A helix of this carboxylesterase presents a glutamate, a negative charge at the rim of a largely hydrophobic patch. That patch is the target site for the nanobody studied here. A model that predicts structures supplies every pose and binding outcome below, and none is measured.

Target sequence: MTTDLPLLDCIEIETAPNPTHAVVWLHGLGADGNDFAPIVPELQSVLPPAVRFVFPNAPVQPVTINGGMAMRSWYDILGQDLVRREDGDGIRASELAVRALLRRENARGIPTGRIVLAGFSQGCAMTLHTGLRLPEKLAGMIALSGYLPLADTATAERQPANQDTPIFMAHGLYDPVVQLARAEASRQTLQSLGYDVRWHTYPMPHSVCAPEVNDIAQFLASVLR

Starting nanobody: QVQLVESGGGLVQPGGSLRLSCVASGFTFSSGEFIVMGWFRQAPGKEREGLSRIYGRNSGITSYSDSVKGRFTISRDNAKNTVYLQMNSLKPEDTAVYYCARRPLFRGAAFGWDYWGQGTQVTVSS

Modelled complex:
Amino acid sequence: MTTDLPLLDCIEIETAPNPTHAVVWLHGLGADGNDFAPIVPELQSVLPPAVRFVFPNAPVQPVTINGGMAMRSWYDILGQDLVRREDGDGIRASELAVRALLRRENARGIPTGRIVLAGFSQGCAMTLHTGLRLPEKLAGMIALSGYLPLADTATAERQPANQDTPIFMAHGLYDPVVQLARAEASRQTLQSLGYDVRWHTYPMPHSVCAPEVNDIAQFLASVLR
Amino acid sequence: QVQLVESGGGLVQPGGSLRLSCVASGFTFSSGEFIVMGWFRQAPGKEREGLSRIYGRNSGITSYSDSVKGRFTISRDNAKNTVYLQMNSLKPEDTAVYYCARRPLFRGAAFGWDYWGQGTQVTVSS
Repeated sequence: MTTDLPLLDCIEIETAPNPTHAVVWLHGLGADGNDFAPIVPELQSVLPPAVRFVFPNAPVQPVTINGGMAMRSWYDILGQDLVRREDGDGIRASELAVRALLRRENARGIPTGRIVLAGFSQGCAMTLHTGLRLPEKLAGMIALSGYLPLADTATAERQPANQDTPIFMAHGLYDPVVQLARAEASRQTLQSLGYDVRWHTYPMPHSVCAPEVNDIAQFLASVLR
Repeated sequence: QVQLVESGGGLVQPGGSLRLSCVASGFTFSSGEFIVMGWFRQAPGKEREGLSRIYGRNSGITSYSDSVKGRFTISRDNAKNTVYLQMNSLKPEDTAVYYCARRPLFRGAAFGWDYWGQGTQVTVSS
């Protein structure tokens, strides 16, 4: 089968040669793969010796809510108060791109059971959307400062492979970009479907704080052996 | 209060070198909030241009714009609470006011730089 889409350009950091585990980390709206790359030195001491971190760059595309301004995004943000519609086509296109990256890790010798999928903001949404629908078990999911997109479709489309996969889910108490209530609704949906959600909140806005990074490190140590 | 003070600017001939310093006070690089330190420049009539960044509290992760990659090197001395920009192979088009800046890490592109120095003039002229 010929490739329909090229692989996303990525920033990669290997903590040692011959990686045995991987973390694929999805950035937020308007950022790029460099945004979270600096987290690696903060995590490295508690991880397996040889981990590949993969920070893909989302495509540059127009974003409707920002007046059509082109920026790196996983999906479009179509509206606010009057009509709440999600860009389902964009989310599903990005899901395919993320799955292709996971398959590349498999081709590079890392089974899916040794991969953590992580994301912040839009990247969080893509992590939950993709992880729930992935037919192979991830080591874990890290879902930061975002929400569960296309929630109405999750029951019908989810795959059993990740039913028991731990989900680290975290949010800022006074996040003005993704309100806490939306993250809480997403948590409740995931928990109602039986997922292992490990919920955390911190006194911060739309951000990642030092106590959060420490908690992420402990989570990674537990799921990456 | 957070303050950033640049120094080390001046007049230099093309092909020459300068080392800029940015002394930080009101915070430390190795503790507290995760931050990014950066160097910018602004030439007369042009928009401010990002040149280089150094990330994390103790890490040496760095990045560079294409216009200075290979010629400029950012570094940090946590004990002196100082960020440096070593500028080699200077060209007349490097003439600008150079600024040190700070922003929080892990907030995405939607958040800007929250502290700026007053700047130091670099003039590259024969």

Numbering runs sequentially along each chain, not by an antibody scheme. Every change is made in the nanobody, on the best design so far, and the residues it touches belong to the target.

## Mutant 1

Problem: In CDR3, Gly108 has no steady partner and Ala109 rests on target Gly30. What do p.Gly108Lys and p.Ala109Tyr do?

Solution: Predicted affinity decreases sharply, and the starting design stays. The model cannot place the mutant reliably. Two large side chains probably crowd a turn that lies close to the target.

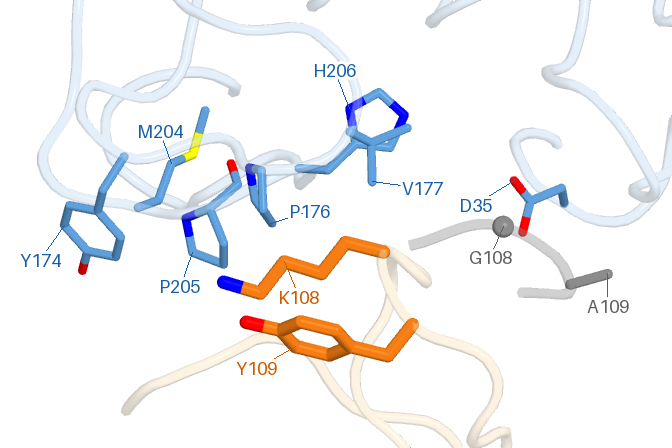
Changes p.Gly108Lys and p.Ala109Tyr are laid onto the earlier pose, with old side chains gray, new ones orange and target residues, including Asp35, Tyr174 and His206, blue. In every panel, a dashed line is a polar contact in that particular model; the text follows the consensus of the predictions, so the two can differ.

## Mutant 2

Problem: Phe34 in CDR1 lies against target Glu42, Cys209, Ala210 and Val213, while Pro104 in CDR3 makes no lasting contact. How do p.Phe34Arg and p.Pro104Asn fare?

Solution: The modelled interface deteriorates badly, and both are dropped. No trustworthy pose emerges. Although arginine could pair with Glu42, it likely suits the otherwise nonpolar surroundings poorly.

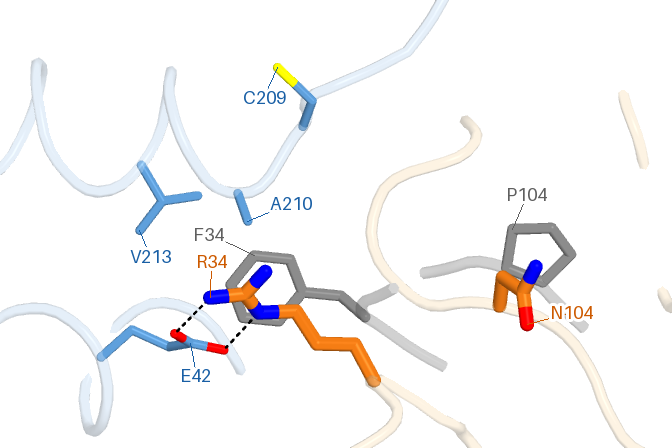
Changes p.Phe34Arg and p.Pro104Asn appear with target Glu42, Cys209, Ala210 and Val213.

## Mutant 3

Problem: Ile61 in CDR2 touches target Ala37 and Pro38, and Gly108 has no regular contact. What follows from p.Ile61Val with p.Gly108Asp?

Solution: The pair is predicted to impair binding and is discarded. Its placement is uncertain. Valine may cover less of the helix, or the new aspartate may repel target Asp35.

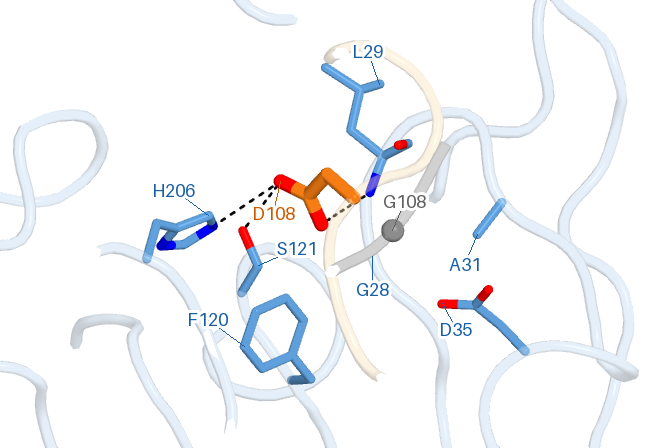
Change p.Gly108Asp is shown with target residues including Leu29, Asp35 and His206.

## Mutant 4

Problem: Arg57 in CDR2 forms a salt bridge with target Glu42, and Leu105 in CDR3 leans on target Pro38. What happens with p.Arg57Lys and p.Leu105Val?

Solution: Predicted affinity decreases, so neither is kept. The new contacts are unresolved. Lysine retains the charge but may pair less well than arginine's forked tip, and valine has less reach than leucine.

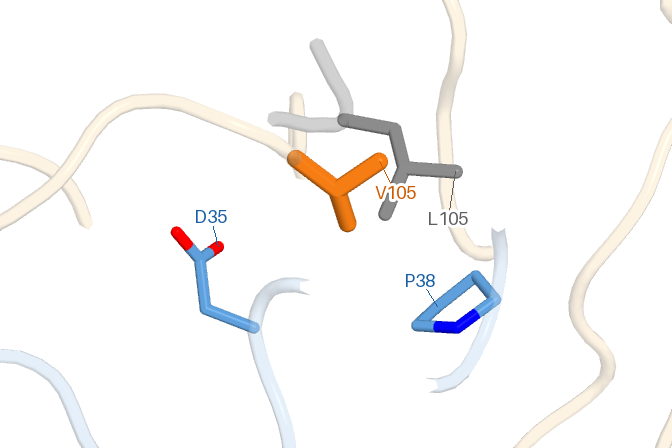
Change p.Leu105Val appears beside target Asp35 and Pro38.

## Mutant 5

Problem: Phe34 covers target Glu42, Cys209, Ala210 and Val213, whereas Gly56 in CDR2 has no steady partner. What comes of p.Phe34Arg with p.Gly56Tyr?

Solution: A large decrease in predicted affinity rules the pair out, and no dependable pose remains. Both Arg34 mutants fare alike, which suggests the ring matters, though neither isolates that change.

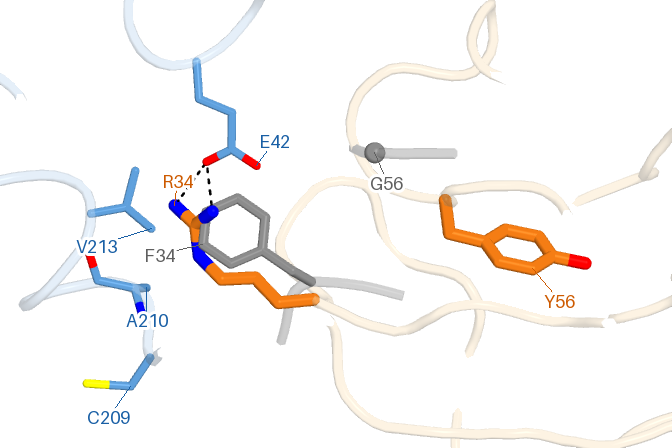
Changes p.Phe34Arg and p.Gly56Tyr are drawn with target Glu42, Cys209, Ala210 and Val213.

## Mutant 6

Problem: Phe106 in CDR3 nestles among target Phe36, Ile39 and Val208, and Ala109 meets target Gly30. What do p.Phe106Arg and p.Ala109Thr bring?

Solution: They are predicted to impair binding severely and are set aside. The model finds no convincing arrangement. Burying a charge in this oily pocket is probably costly, and threonine may add crowding.

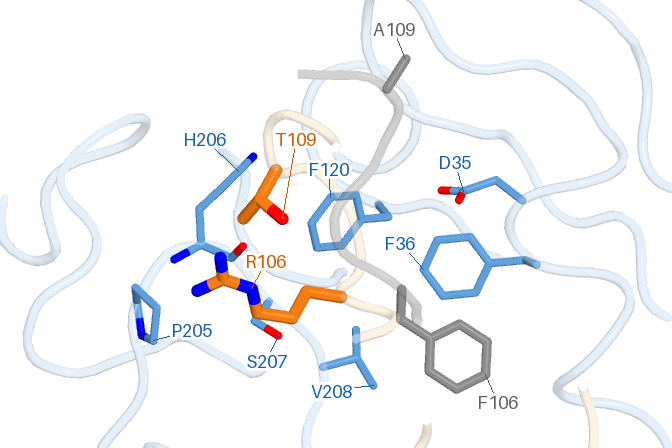
Changes p.Phe106Arg and p.Ala109Thr are overlaid on the earlier pose, with target residues including Phe36, Phe120 and Val208.

## Mutant 7

Problem: Ile61 sits on target Ala37 and Pro38, while Pro104 lacks a stable contact. How does the design respond to p.Ile61Phe and p.Pro104Arg?

Solution: The modelled interface improves, making this the best design so far. Phe61 touches target Ala37 and reaches Ile13 on a strand, and nanobody Arg107 now meets target Ser207. Arg104 has no steady partner. The ring may cover more nonpolar surface, or losing proline may let CDR3 settle differently.

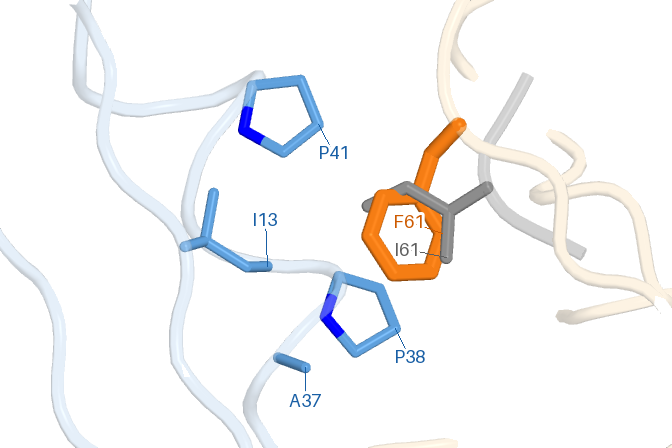
Change p.Ile61Phe is shown with target Ile13, Ala37, Pro38 and Pro41.

## Mutant 8

Problem: Arg57 lies along target Glu42 and pairs with its charge, and Ala109 now touches target Ala31. What is the effect of p.Arg57Val and p.Ala109Val?

Solution: Predicted affinity decreases steeply, and mutant 7 stays ahead. No reliable pose is available. Valine cannot form the salt bridge, and its branching may be too bulky at position 109.

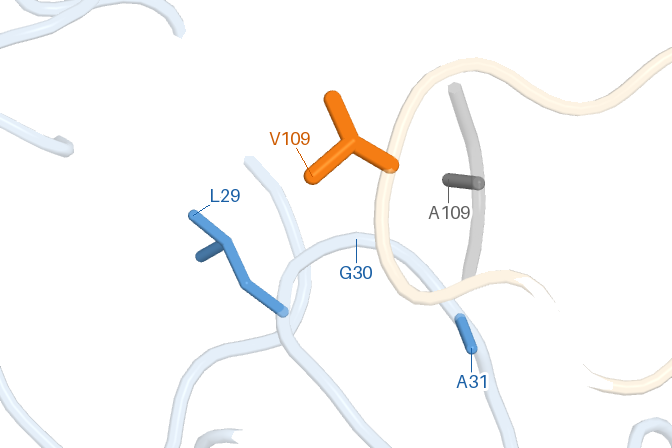
Change p.Ala109Val appears with target Leu29, Gly30 and Ala31.

## Mutant 9

Problem: Tyr55 in CDR2 touches target Pro38 and hydrogen-bonds to Glu42. Phe106 contacts target Asp35, Phe36, Ile39 and Val208, its backbone bonding to Asp35. How do p.Tyr55Phe and p.Phe106Met turn out?

Solution: The modelled interface deteriorates greatly, and both are rejected. The binding geometry is unclear. Removing the hydroxyl forfeits a hydrogen bond, and flexible methionine may fill the pocket less well than a rigid ring.

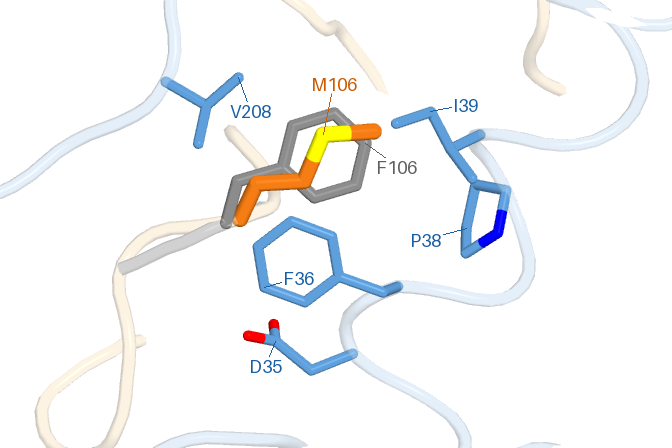
Change p.Phe106Met is drawn among target Asp35, Phe36, Pro38, Ile39 and Val208.

## Mutant 10

Problem: Asn58 in CDR2 hydrogen-bonds to target Glu42. Phe111 in CDR3, initially against target His206, now has no steady contact. What do p.Asn58His and p.Phe111Gly do?

Solution: Predicted affinity increases, and both changes carry forward. His58 keeps the Glu42 bond and also rests on target Pro41. Nanobody Tyr55 reaches Pro41 too, and Ala109 bonds backbone to backbone with target Leu29. Histidine plausibly helps by combining a polar group with a flat face. Contacts do not explain any contribution from Gly111.

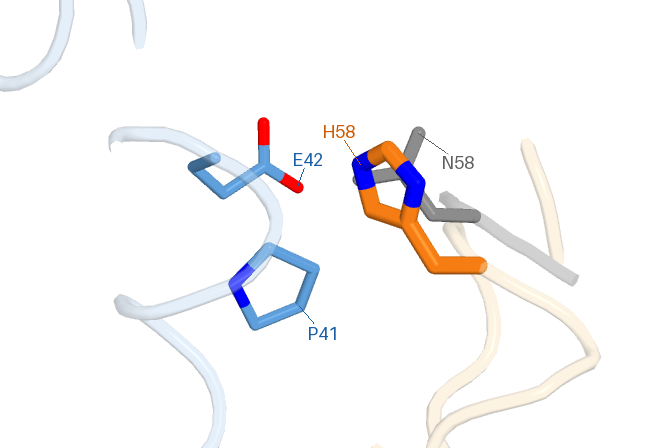
Change p.Asn58His appears beside target Pro41 and Glu42.

## Mutant 11

Problem: Arg57 holds its salt bridge to target Glu42. Phe106 occupies the pocket of target Phe36, Ile39 and Val208, with backbone bonds to Asp35 and Val208. What results from p.Arg57Lys and p.Phe106Asp?

Solution: These changes are predicted to impair binding heavily, so mutant 10 remains the best design so far. No credible pose is found. Aspartate likely pays for burying its charge near target Asp35, and lysine may contribute to the loss.

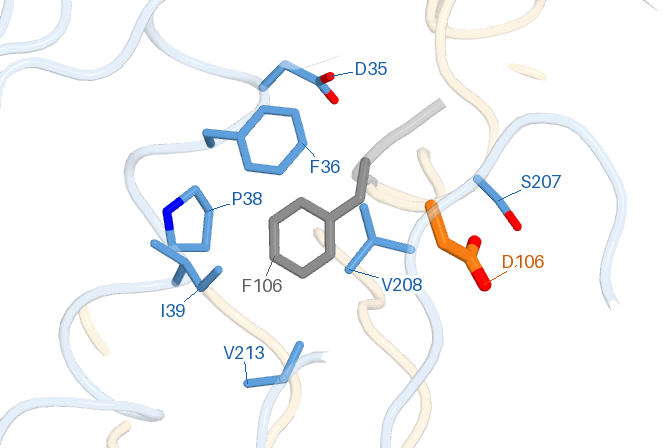
Change p.Phe106Asp is laid onto the earlier pose, with target residues including Asp35, Phe36, Ile39 and Val208.

## Mutant 12

Problem: Phe34 still covers target Glu42, Cys209, Ala210 and Val213, and Leu105 touches target Asp35 and Pro38. Where do p.Phe34Gly and p.Leu105Lys lead?

Solution: Predicted affinity decreases by a wide margin, and neither is retained. The model cannot settle on a placement. Glycine probably leaves the nonpolar patch bare, and any attraction between lysine and Asp35 appears not to compensate.

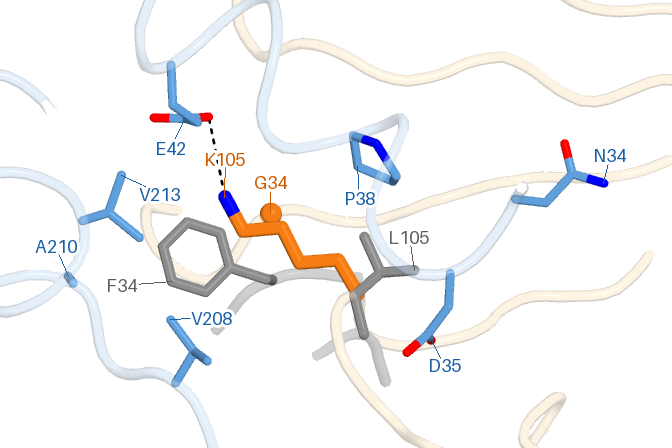
Changes p.Phe34Gly and p.Leu105Lys are shown with target residues including Asp35, Pro38, Glu42 and Val213.

## Mutant 13

Problem: Gly32 in CDR1 grazes target Ala210. Phe61 spans target Ile13, Ala37, Pro38 and Pro41, and Leu105 rests on target Asp35 and Pro38. What happens with p.Gly32Ser, p.Phe61Trp and p.Leu105Thr?

Solution: Together they are predicted to improve binding, and all three are kept. Thr105 hydrogen-bonds to the side chain and backbone of target Asp35 while still touching Pro38. Trp61 trades target Ile13 for Asn34, and Ser32 only brushes Ala210. Nanobody Phe106 gains contact with Pro38 and a backbone-to-backbone bond with Asp35, while nanobody His58 now lies against Glu42. A hydroxyl likely suits the aspartate better than leucine does, though the three effects cannot be separated.

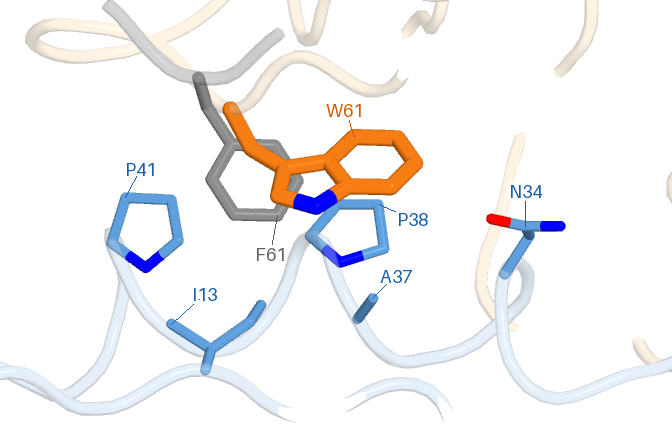
Change p.Phe61Trp appears with target Ile13, Asn34, Ala37, Pro38 and Pro41.

## Mutant 14

Problem: His58 touches target Pro41 and bonds to Glu42, while Thr105 bonds to target Asp35 and touches Pro38. How do the reversions p.His58Asn and p.Thr105Leu fare?

Solution: The modelled interface deteriorates sharply, leaving mutant 13 in place. Asn58 still meets Pro41 and bonds to Glu42. Leu105 touches Asp35 and Pro38 without hydrogen bonds, and nanobody Phe106 loses its Pro38 contact and its backbone-to-backbone bond with Asp35. This points to the bonding around Thr105, although position 58 may share responsibility.

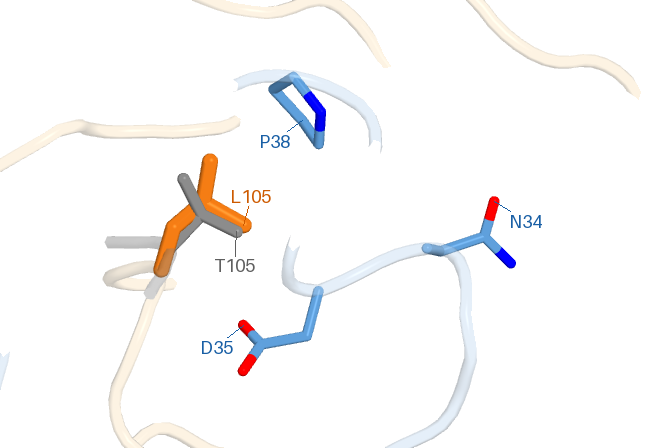
Change p.Thr105Leu is drawn with target Asn34, Asp35 and Pro38.

## Mutant 15

Problem: Tyr55 lies on target Pro38 and Pro41 and bonds to Glu42. Trp61 covers target Asn34, Ala37, Pro38 and Pro41, and Phe106 contacts target Asp35, Phe36, Pro38, Ile39 and Val208. What do p.Tyr55Trp, p.Trp61Tyr and p.Phe106Val produce?

Solution: Predicted affinity decreases greatly, and none is adopted. The pose is too uncertain to interpret. Valine probably underfills the pocket, and Trp55 lacks the hydroxyl that bonds to Glu42.

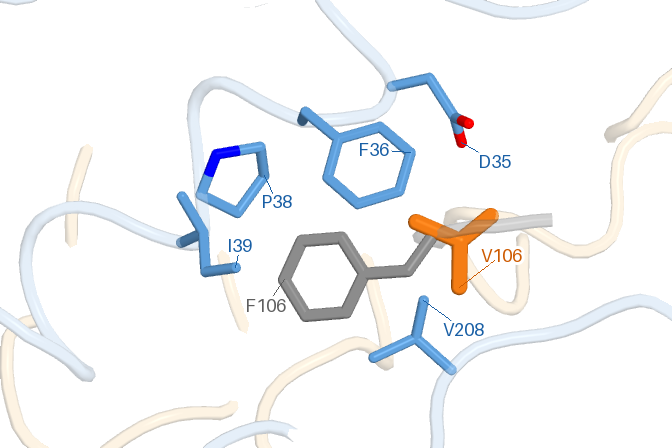
Change p.Phe106Val is overlaid on the earlier pose among target Asp35, Phe36, Pro38, Ile39 and Val208.

## What the target wants

The best design overall is mutant 13, carrying p.Gly32Ser, p.Asn58His, p.Ile61Trp, p.Pro104Arg, p.Leu105Thr and p.Phe111Gly. Its interface is modelled with confidence, and its predicted binding is far better than that of the starting design.

Final nanobody: QVQLVESGGGLVQPGGSLRLSCVASGFTFSSSEFIVMGWFRQAPGKEREGLSRIYGRHSGWTSYSDSVKGRFTISRDNAKNTVYLQMNSLKPEDTAVYYCARRRTFRGAAGGWDYWGQGTQVTVSS

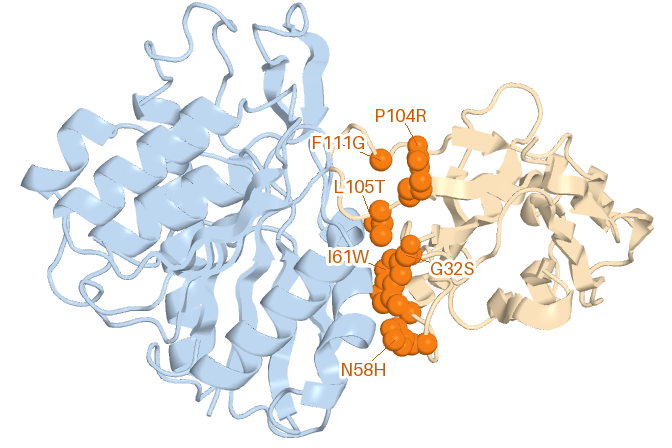
The final complex shows the target in pale blue and the nanobody in pale orange, with side chains that differ from the start as orange spheres.

The predictions favor aromatic side chains on the nonpolar surfaces. Nanobody Phe106 fills the pocket of target Phe36, Ile39 and Val208, and nanobody Phe34 covers target Cys209, Ala210 and Val213. A large ring at nanobody position 61 lies over the target helix around Ala37.

They also favor polar partners for the site's acidic residues. Target Glu42 takes a salt bridge from nanobody Arg57 and hydrogen bonds from Tyr55 and His58. Target Asp35 takes a salt bridge from nanobody Arg103 and hydrogen bonds from Thr105 and the backbone of residues 106 to 108.

The predictions disfavor replacing nanobody Phe34 or Phe106 with charged or nonaromatic residues, altering Tyr55 or Arg57, and enlarging Gly108 or Ala109. Because every mutant combines changes, each of these single-position preferences remains an inference.